The target is the preprotein translocase subunit SecB from Planococcaceae.

Target sequence: MKDPVIKFKGYSIQQMIYQKVDSKEGSPSSKLNLSCGISEDMKFGKIIITVEFINSEVQILLTVEGLFDVKGVESKESIEEFLTVNGTAIVYPYVRSIMSMVSSLDSNNAIILPTINTTNFID

Starting nanobody, numbered sequentially along the chain: QVQLQESGGGLVQPGGSLRLSCAASGSVSNILLMGWYRQTPGNQRELVATIFMAGSTRYADSLKGRFTISRENAENTVYLQMNSLKPEDTAIYYCKYVQFDIRSGVEIYWGQGTQVTVSS

Predicted structure:
Amino acid sequence: MKDPVIKFKGYSIQQMIYQKVDSKEGSPSSKLNLSCGISEDMKFGKIIITVEFINSEVQILLTVEGLFDVKGVESKESIEEFLTVNGTAIVYPYVRSIMSMVSSLDSNNAIILPTINTTNFID
Amino acid sequence: QVQLQESGGGLVQPGGSLRLSCAASGSVSNILLMGWYRQTPGNQRELVATIFMAGSTRYADSLKGRFTISRENAENTVYLQMNSLKPEDTAIYYCKYVQFDIRSGVEIYWGQGTQVTVSS
């Protein structure tokens, strides 16, 4: 099997904004924006994923960039196809993981299990 | 759920033209690509053309120059302009729509198909 022509090199956080909001009106909402870029020499590609999550307590904006090396000669169209489909599938799980972790850091949003009264176990 | 509405097929003489359209409605999200495939009896669907979210297009090699894919962003509609039609272009043409939903990931939708018949 030949090596992949386009290889994932990793991701980086380009922007992360966490803000408290005072509004109590809205249901949770989220927006996702996807874009891609190809270097002028067509040796590198990137997929950029921006997520905005808003609920009654917080607004979170996260931008993550996935970087890819292009090995060999590929058309601009083939690189864009890969970034759109495969690049999104590769990078989005990291975006999801980061959002989950950030949303759970504030003690107001933490899951606090109820205390257990063990004296009732002998019923 | 996304619903796809295909139109524009039919019967045409060799050398003629047709324009297919496919409109997406319902819970539309981030569109990754839209495209057209075709199928003849006893064969698998084959790529005709794809348009990606940034506007790049891809065509089956044998069809380049005769067919043009385009889209109208405001209406989530993709078009296939088919020129210089030949009898071998006779097939059922299917719209393909791929979106990314933040909760479910990649979602793929197919239209019901529209018949294109090229005969003298």

All structures and outcomes described here are computed predictions, and none has been tested by experiment.

The first trial makes the replacement N30Y in the binder's CDR1 loop. Put simply, the nanobody is predicted to stick to the target about as tightly as before. The starting design serves as the baseline, the best design so far, and it has no reliable placement on the target. Exchanging a small amide for a large aromatic ring does not give it one, so there are no contacts to compare. Asn30 stays.

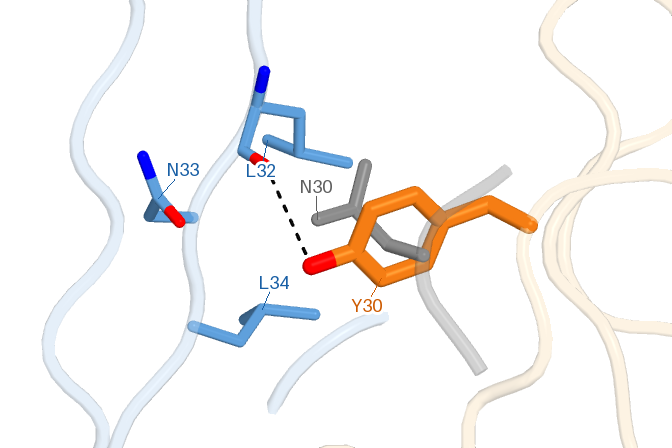
Close-up of N30Y with target Leu32, Asn33 and Leu34, showing the old side chain in gray, the new one in orange and target residues in blue. These views use one predicted model apiece and draw its polar contacts as dashes; the text follows the consensus of the predictions, so the two can differ.

The second trial tests N30L at the same position. Predicted binding after this replacement is worse than that of the baseline. Leucine is close to asparagine in size, but its side chain cannot form hydrogen bonds. Tyrosine also removes the amide, at no evident cost, and without a dependable pose the difference between them remains unexplained. The baseline is unchanged.

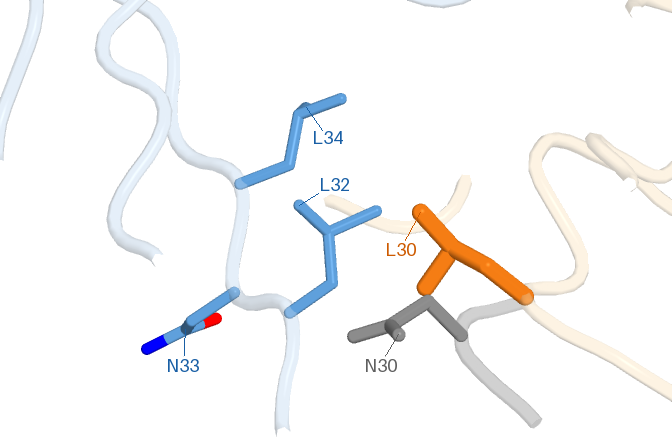
The N30L replacement beside target Leu32, Asn33 and Leu34.

The third trial combines M53N and A54G in CDR2. This variant shows essentially unchanged binding in the prediction. A long hydrophobic side chain becomes a short polar one, while its neighbour loses a methyl group and gains backbone freedom. The binder's position is uncertain before and after, so the tie says little about what either site needs. Neither replacement is kept.

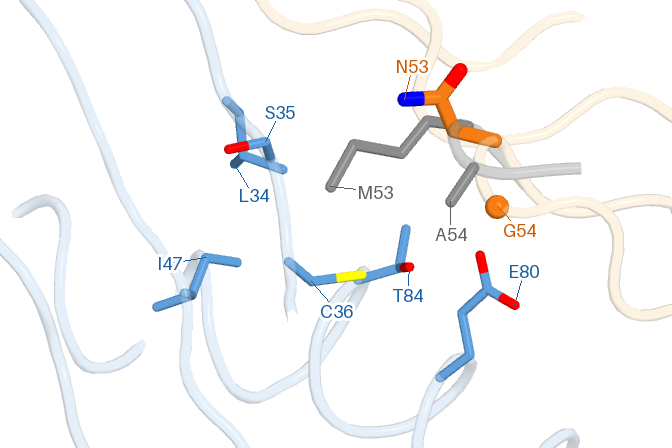
M53N and A54G with target Leu34, Ser35, Cys36, Ile47, Glu80 and Thr84.

The fourth trial introduces L32N in CDR1, and the computed verdict is an impaired binder. The replacement puts a polar amide where the binder had a branched hydrocarbon. A need for hydrophobic bulk here is a possible reading, but neither design docks convincingly enough to support it with contacts. The binder retains Leu32.

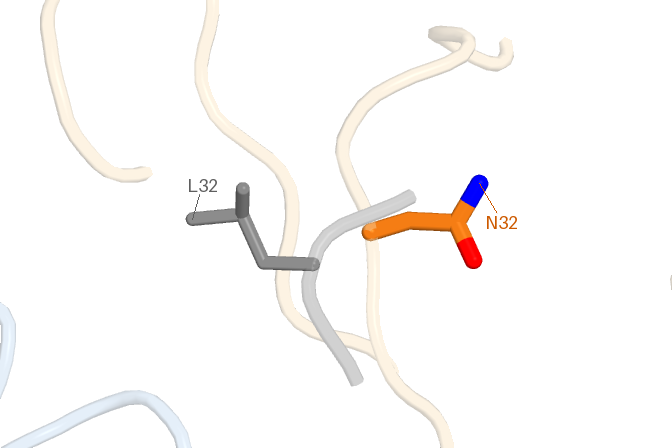
L32N, with the old binder laid onto the new pose and no target residue near enough to draw.

The fifth trial makes M53H in CDR2. The variant's predicted affinity sinks below that of the baseline. Histidine sets a rigid, polar ring in place of methionine's flexible thioether chain. With no settled complex for either design, the loss cannot be traced to a particular interaction, and Met53 remains.

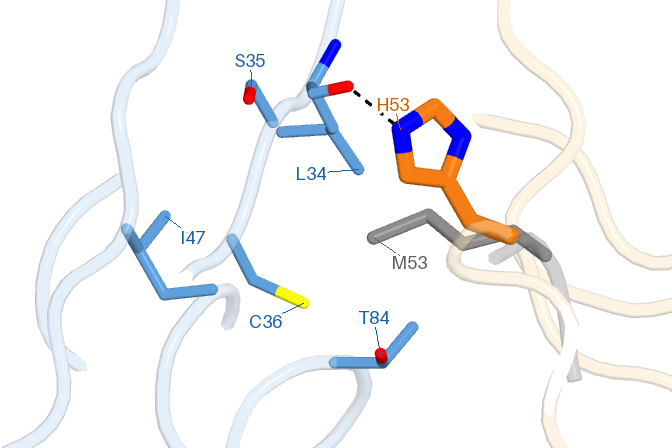
M53H among target Leu34, Ser35, Cys36, Ile47 and Thr84.

The sixth trial pairs L32D in CDR1 with F52S in CDR2. With both in place, the binder is predicted to underperform the baseline. Each removes a substantial hydrophobic side chain, and the aspartate also adds a negative charge. The pose is still unresolved, and the cost cannot be divided between the replacements. Both are discarded.

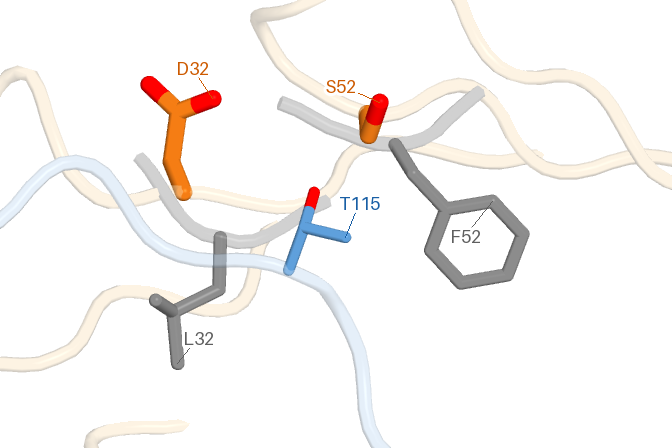
F52S and L32D with target Thr115, the old binder laid onto the new pose.

The seventh trial joins S56R in CDR2 to I102V in CDR3. In short, the pair is expected to make the binder hold the target less tightly. A small hydroxyl side chain becomes long and positively charged, while isoleucine is shortened by one carbon. No trustworthy contacts are available to show which change matters, and the starting design remains the baseline.

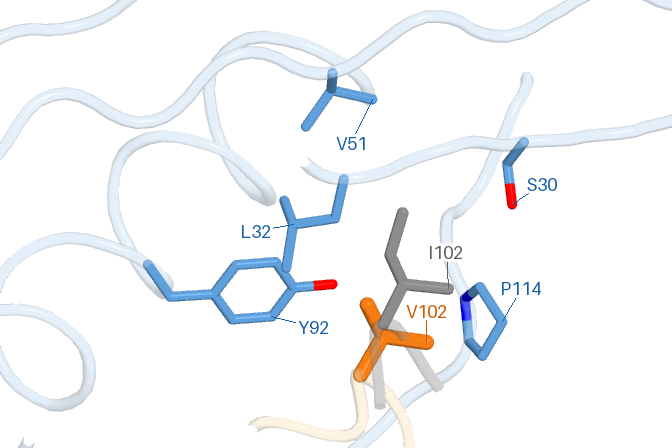
I102V with target Ser30, Leu32, Val51, Tyr92 and Pro114.

The eighth trial makes L33R in CDR1. Modelled binding after this replacement is far better than that of the baseline. Whereas the Leu33 design has no definite place on the target, the variant settles into a pose. Arg33 forms a hydrogen bond to the backbone of target Phe121, rests against Ile122 and makes a salt bridge with Asp123.

These residues form the end of the target chain shown, and arginine suits their mixed chemistry. Its aliphatic stem can lie along a hydrophobic side chain, while its positively charged guanidinium group can donate hydrogen bonds and pair with a carboxylate. This combination plausibly anchors the nanobody in one orientation. L33R is carried forward.

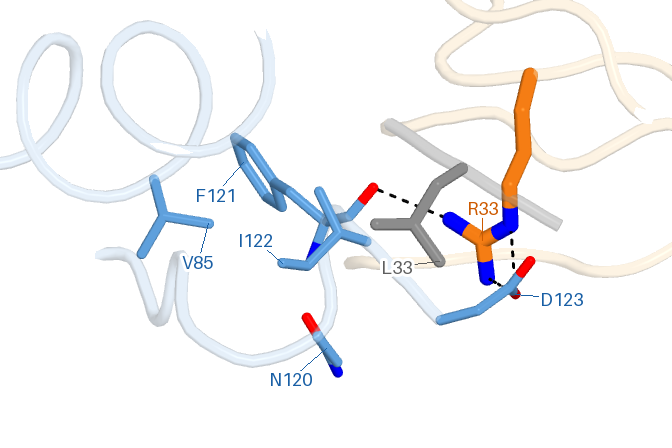
L33R with target Val85, Asn120, Phe121, Ile122 and Asp123.

The ninth trial combines F52L in CDR2 with I102E in CDR3. The variant shows improved predicted binding to the target. Phe52 lies against target Glu80, whereas the smaller Leu52 touches both Glu77 and Glu80 on the same helix. Ile102 contacts target Ser30, Leu32 and Pro114. Its successor, Glu102, lies against target Lys31 and Leu32 and forms a hydrogen bond to the backbone of the latter.

Elsewhere, binder Ser56 gains contact with target Glu80, binder Arg58 loses its salt bridge to target Glu81, and binder Phe100 no longer touches target Leu32. A closer fit to the helix or the new hydrogen bond to the strand may outweigh these losses, but neither replacement is tested alone, so the credit belongs to the pair. Both enter the baseline.

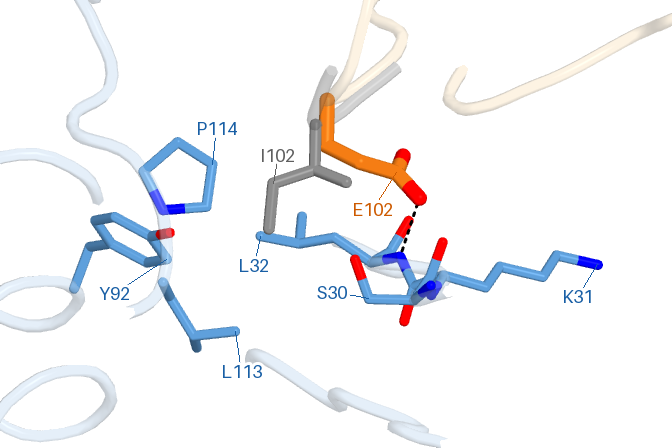
I102E with target Ser30, Lys31, Leu32, Tyr92, Leu113 and Pro114.

The tenth trial introduces L32A in CDR1, and the predicted verdict is a severely impaired binder. In the baseline, binder Leu32 sits against target Phe121, the residue whose backbone is held by binder Arg33. With alanine, the complex no longer has a well-defined arrangement. A methyl group is probably too short to cover the aromatic ring, a reading consistent with the earlier loss on making this position polar with L32N. The leucine is retained.

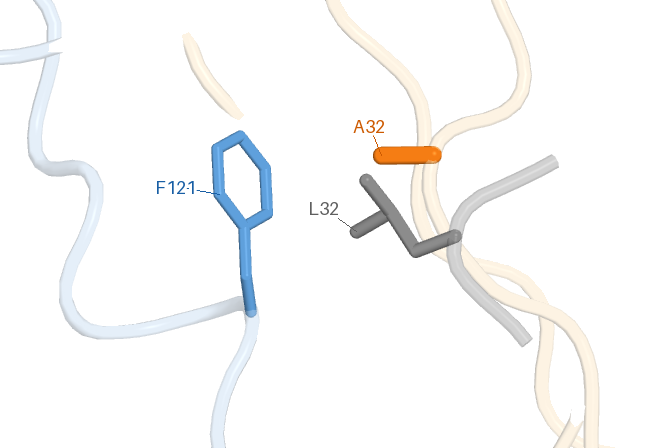
L32A beside target Phe121.

The eleventh trial makes V28I in CDR1. The variant's computed affinity rises above that of the baseline. Neither valine nor isoleucine keeps up any contact with the target, so direct packing does not explain the gain. The salt bridge between binder Arg58 and target Glu81 does return. The extra carbon might adjust how the loop sits against the rest of the nanobody, although that is conjecture. V28I is carried forward.

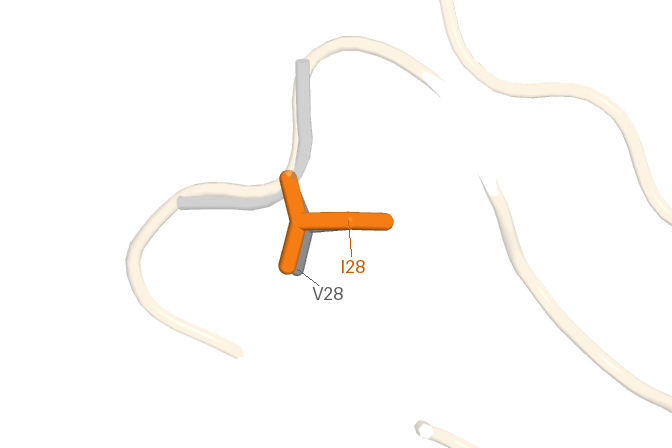
V28I, with no target residue close enough to be drawn.

The twelfth trial pairs M53E in CDR2 with F100L in CDR3. With these in place, the binder is predicted to fall far short of the baseline. Met53 normally lies across target Leu34, Ser35 and Cys36, and its backbone forms a hydrogen bond to target Glu80. Phe100 fits against a hydrophobic cluster of target Leu34, Ile116 and Phe121. The variant alters both patches and cannot be placed with confidence. This trial alone cannot apportion the damage, and neither replacement is adopted.

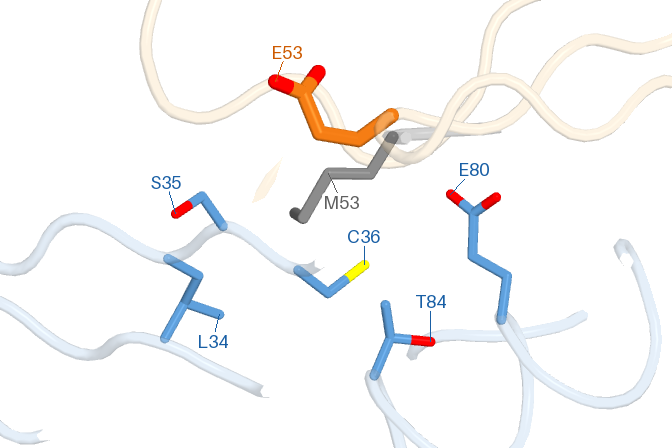
M53E with target Leu34, Ser35, Cys36, Glu80 and Thr84, the variant laid onto the earlier design's pose.

The thirteenth trial tests F100L alone. Put simply, it makes the modelled binder stick much less tightly. Leu100 still reaches target Leu34 and Phe121 but loses the phenylalanine's contact with Ile116, and binder Asn30 ceases to pack against target Leu34. Hydrophobic character by itself thus appears insufficient. The broad aromatic ring probably spans the space between the target's strand and its terminal loop in a way that leucine cannot. Phe100 stays.

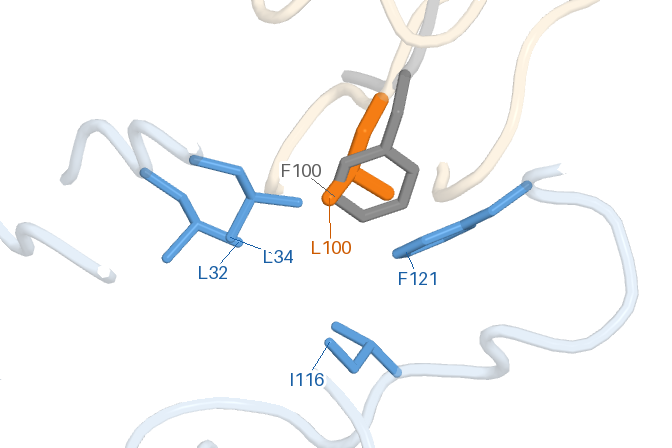
F100L with target Leu32, Leu34, Ile116 and Phe121.

The fourteenth trial makes R33L, restoring the starting residue at this CDR1 position. Binding after the reversal is predicted to be worse than that of the baseline. Arginine's hydrogen bond to the target Phe121 backbone, its packing against Ile122 and Asp123, and its salt bridge with Asp123 all disappear. The binder adopts a different pose, in which Leu33 meets target Glu81 and Val85. The other accepted replacements seem to allow docking without arginine, but in a less favorable arrangement. Arg33 is kept.

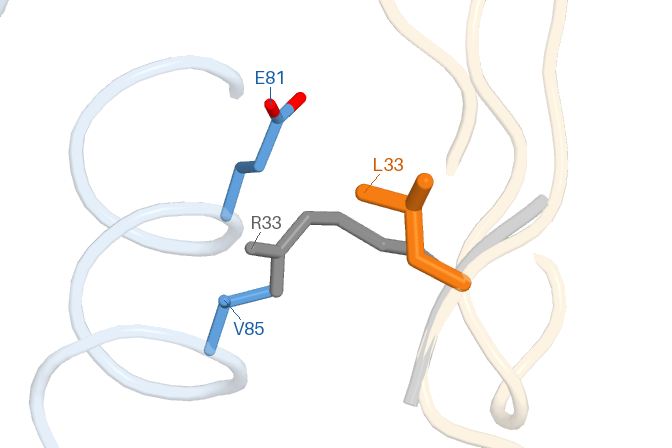
R33L with target Glu81 and Val85, the old binder laid onto the new pose.

The fifteenth trial tests M53E alone. The variant shows greatly reduced binding in the prediction. Where methionine covers the target strand from Leu34 to Cys36, glutamate leaves the binder without a credible pose. Burying a carboxylate on this largely nonpolar surface is likely to be costly, and nearby target Glu80 may repel it. Each replacement from the twelfth trial is therefore sufficient for a large predicted loss, and Met53 remains.

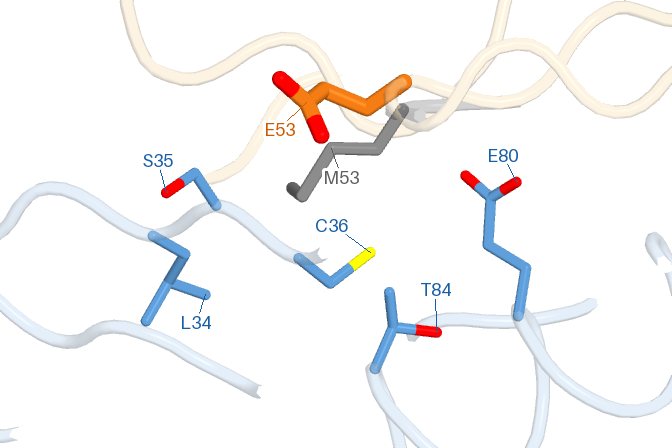
M53E laid onto the earlier design's pose, beside target Leu34, Ser35, Cys36, Glu80 and Thr84.

The sixteenth trial introduces A54S in CDR2, and the computed verdict is a weaker binder. Ala54 nestles against target Cys36 and Glu80, with a hydrogen bond from its backbone to Glu80. Serine preserves the Cys36 contact and the backbone bond, and adds a side-chain hydrogen bond to Glu80. However, it gives up the packing against that residue, and binder Arg58 loses its salt bridge with target Glu81. The added bond apparently does not repay those losses or the cost of taking a hydroxyl out of water. Ala54 is retained.

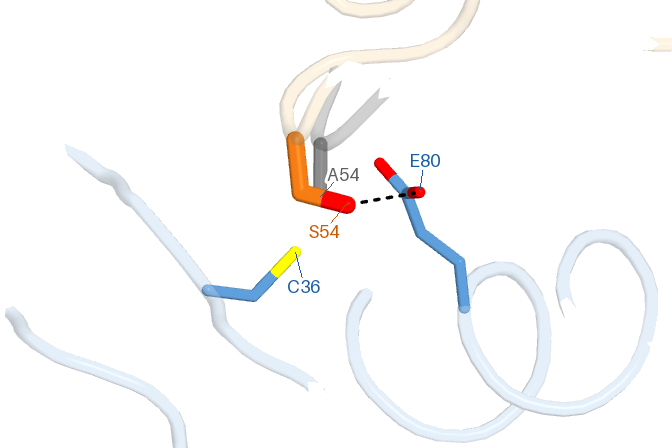
A54S beside target Cys36 and Glu80.

The seventeenth trial makes R33E in CDR1. The variant's expected affinity drops far below that of the baseline. The arginine's hold on target Phe121, Ile122 and Asp123 is gone, and the pose shifts so that Glu33 lies against target Glu81, bringing like charges together. Binder Asn30 loses its hydrogen bonds to the backbone of target Leu32 and Leu34, along with its contact with Asn33.

New packing appears between binder Asn30 and target Leu32, binder Leu32 and target Val85, and binder Leu52 and target Glu81, but it does not compensate. The loss is larger than with neutral leucine, which suggests that repulsion adds to the cost of removing the anchor. The baseline stands.

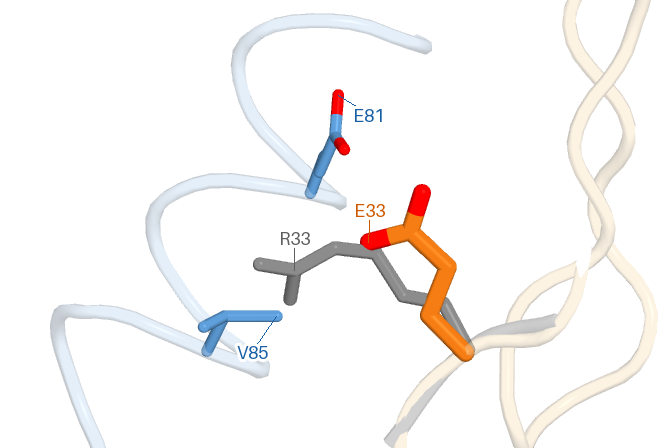
R33E with target Glu81 and Val85, the old binder laid onto the new pose.

The best design overall carries V28I, L33R, F52L and I102E. It is predicted to bind far better than the starting nanobody, although confidence in its modelled interface is only moderate.

Final sequence: QVQLQESGGGLVQPGGSLRLSCAASGSISNILRMGWYRQTPGNQRELVATILMAGSTRYADSLKGRFTISRENAENTVYLQMNSLKPEDTAIYYCKYVQFDERSGVEIYWGQGTQVTVSS

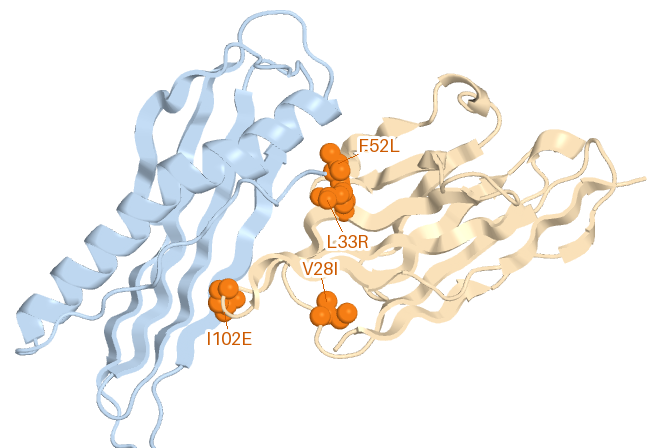
The whole final complex, with the target in pale blue, the binder in pale orange and the side chains that differ from the start as orange spheres.

The predictions favor a binder that engages the target's terminal loop, its strand around Leu34 and its acidic helix together. At the terminal loop, the clearest preference is for arginine at binder position 33, which reaches the backbone of target Phe121 and pairs with Asp123, as does binder Lys96. Hydrophobic side chains surround target Phe121: binder Leu32, Val106 and Phe100, whose ring also extends to target Leu34 and Ile116.

Along the strand, the favored design has a flexible, nonpolar Met53, with Asn30 and Glu102 forming hydrogen bonds to the target backbone. Against the helix it presents Leu52, a small nonpolar Ala54, the hydrogen-bonding Ser56 and a positive Arg58 that pairs with target Glu77 and Glu81. Binder Leu52 and Glu102 are supported only as a pair, and Ile28 appears to help without steadily touching the target.

The predictions disfavor negative charge at binder positions 33 and 53, smaller side chains at 32 and 100, and a hydroxyl at 54, even though it adds a hydrogen bond. They favor keeping the hydrophobic contacts around target Leu34 and Phe121 fully covered, with positive side chains placed to meet the neighbouring carboxylates.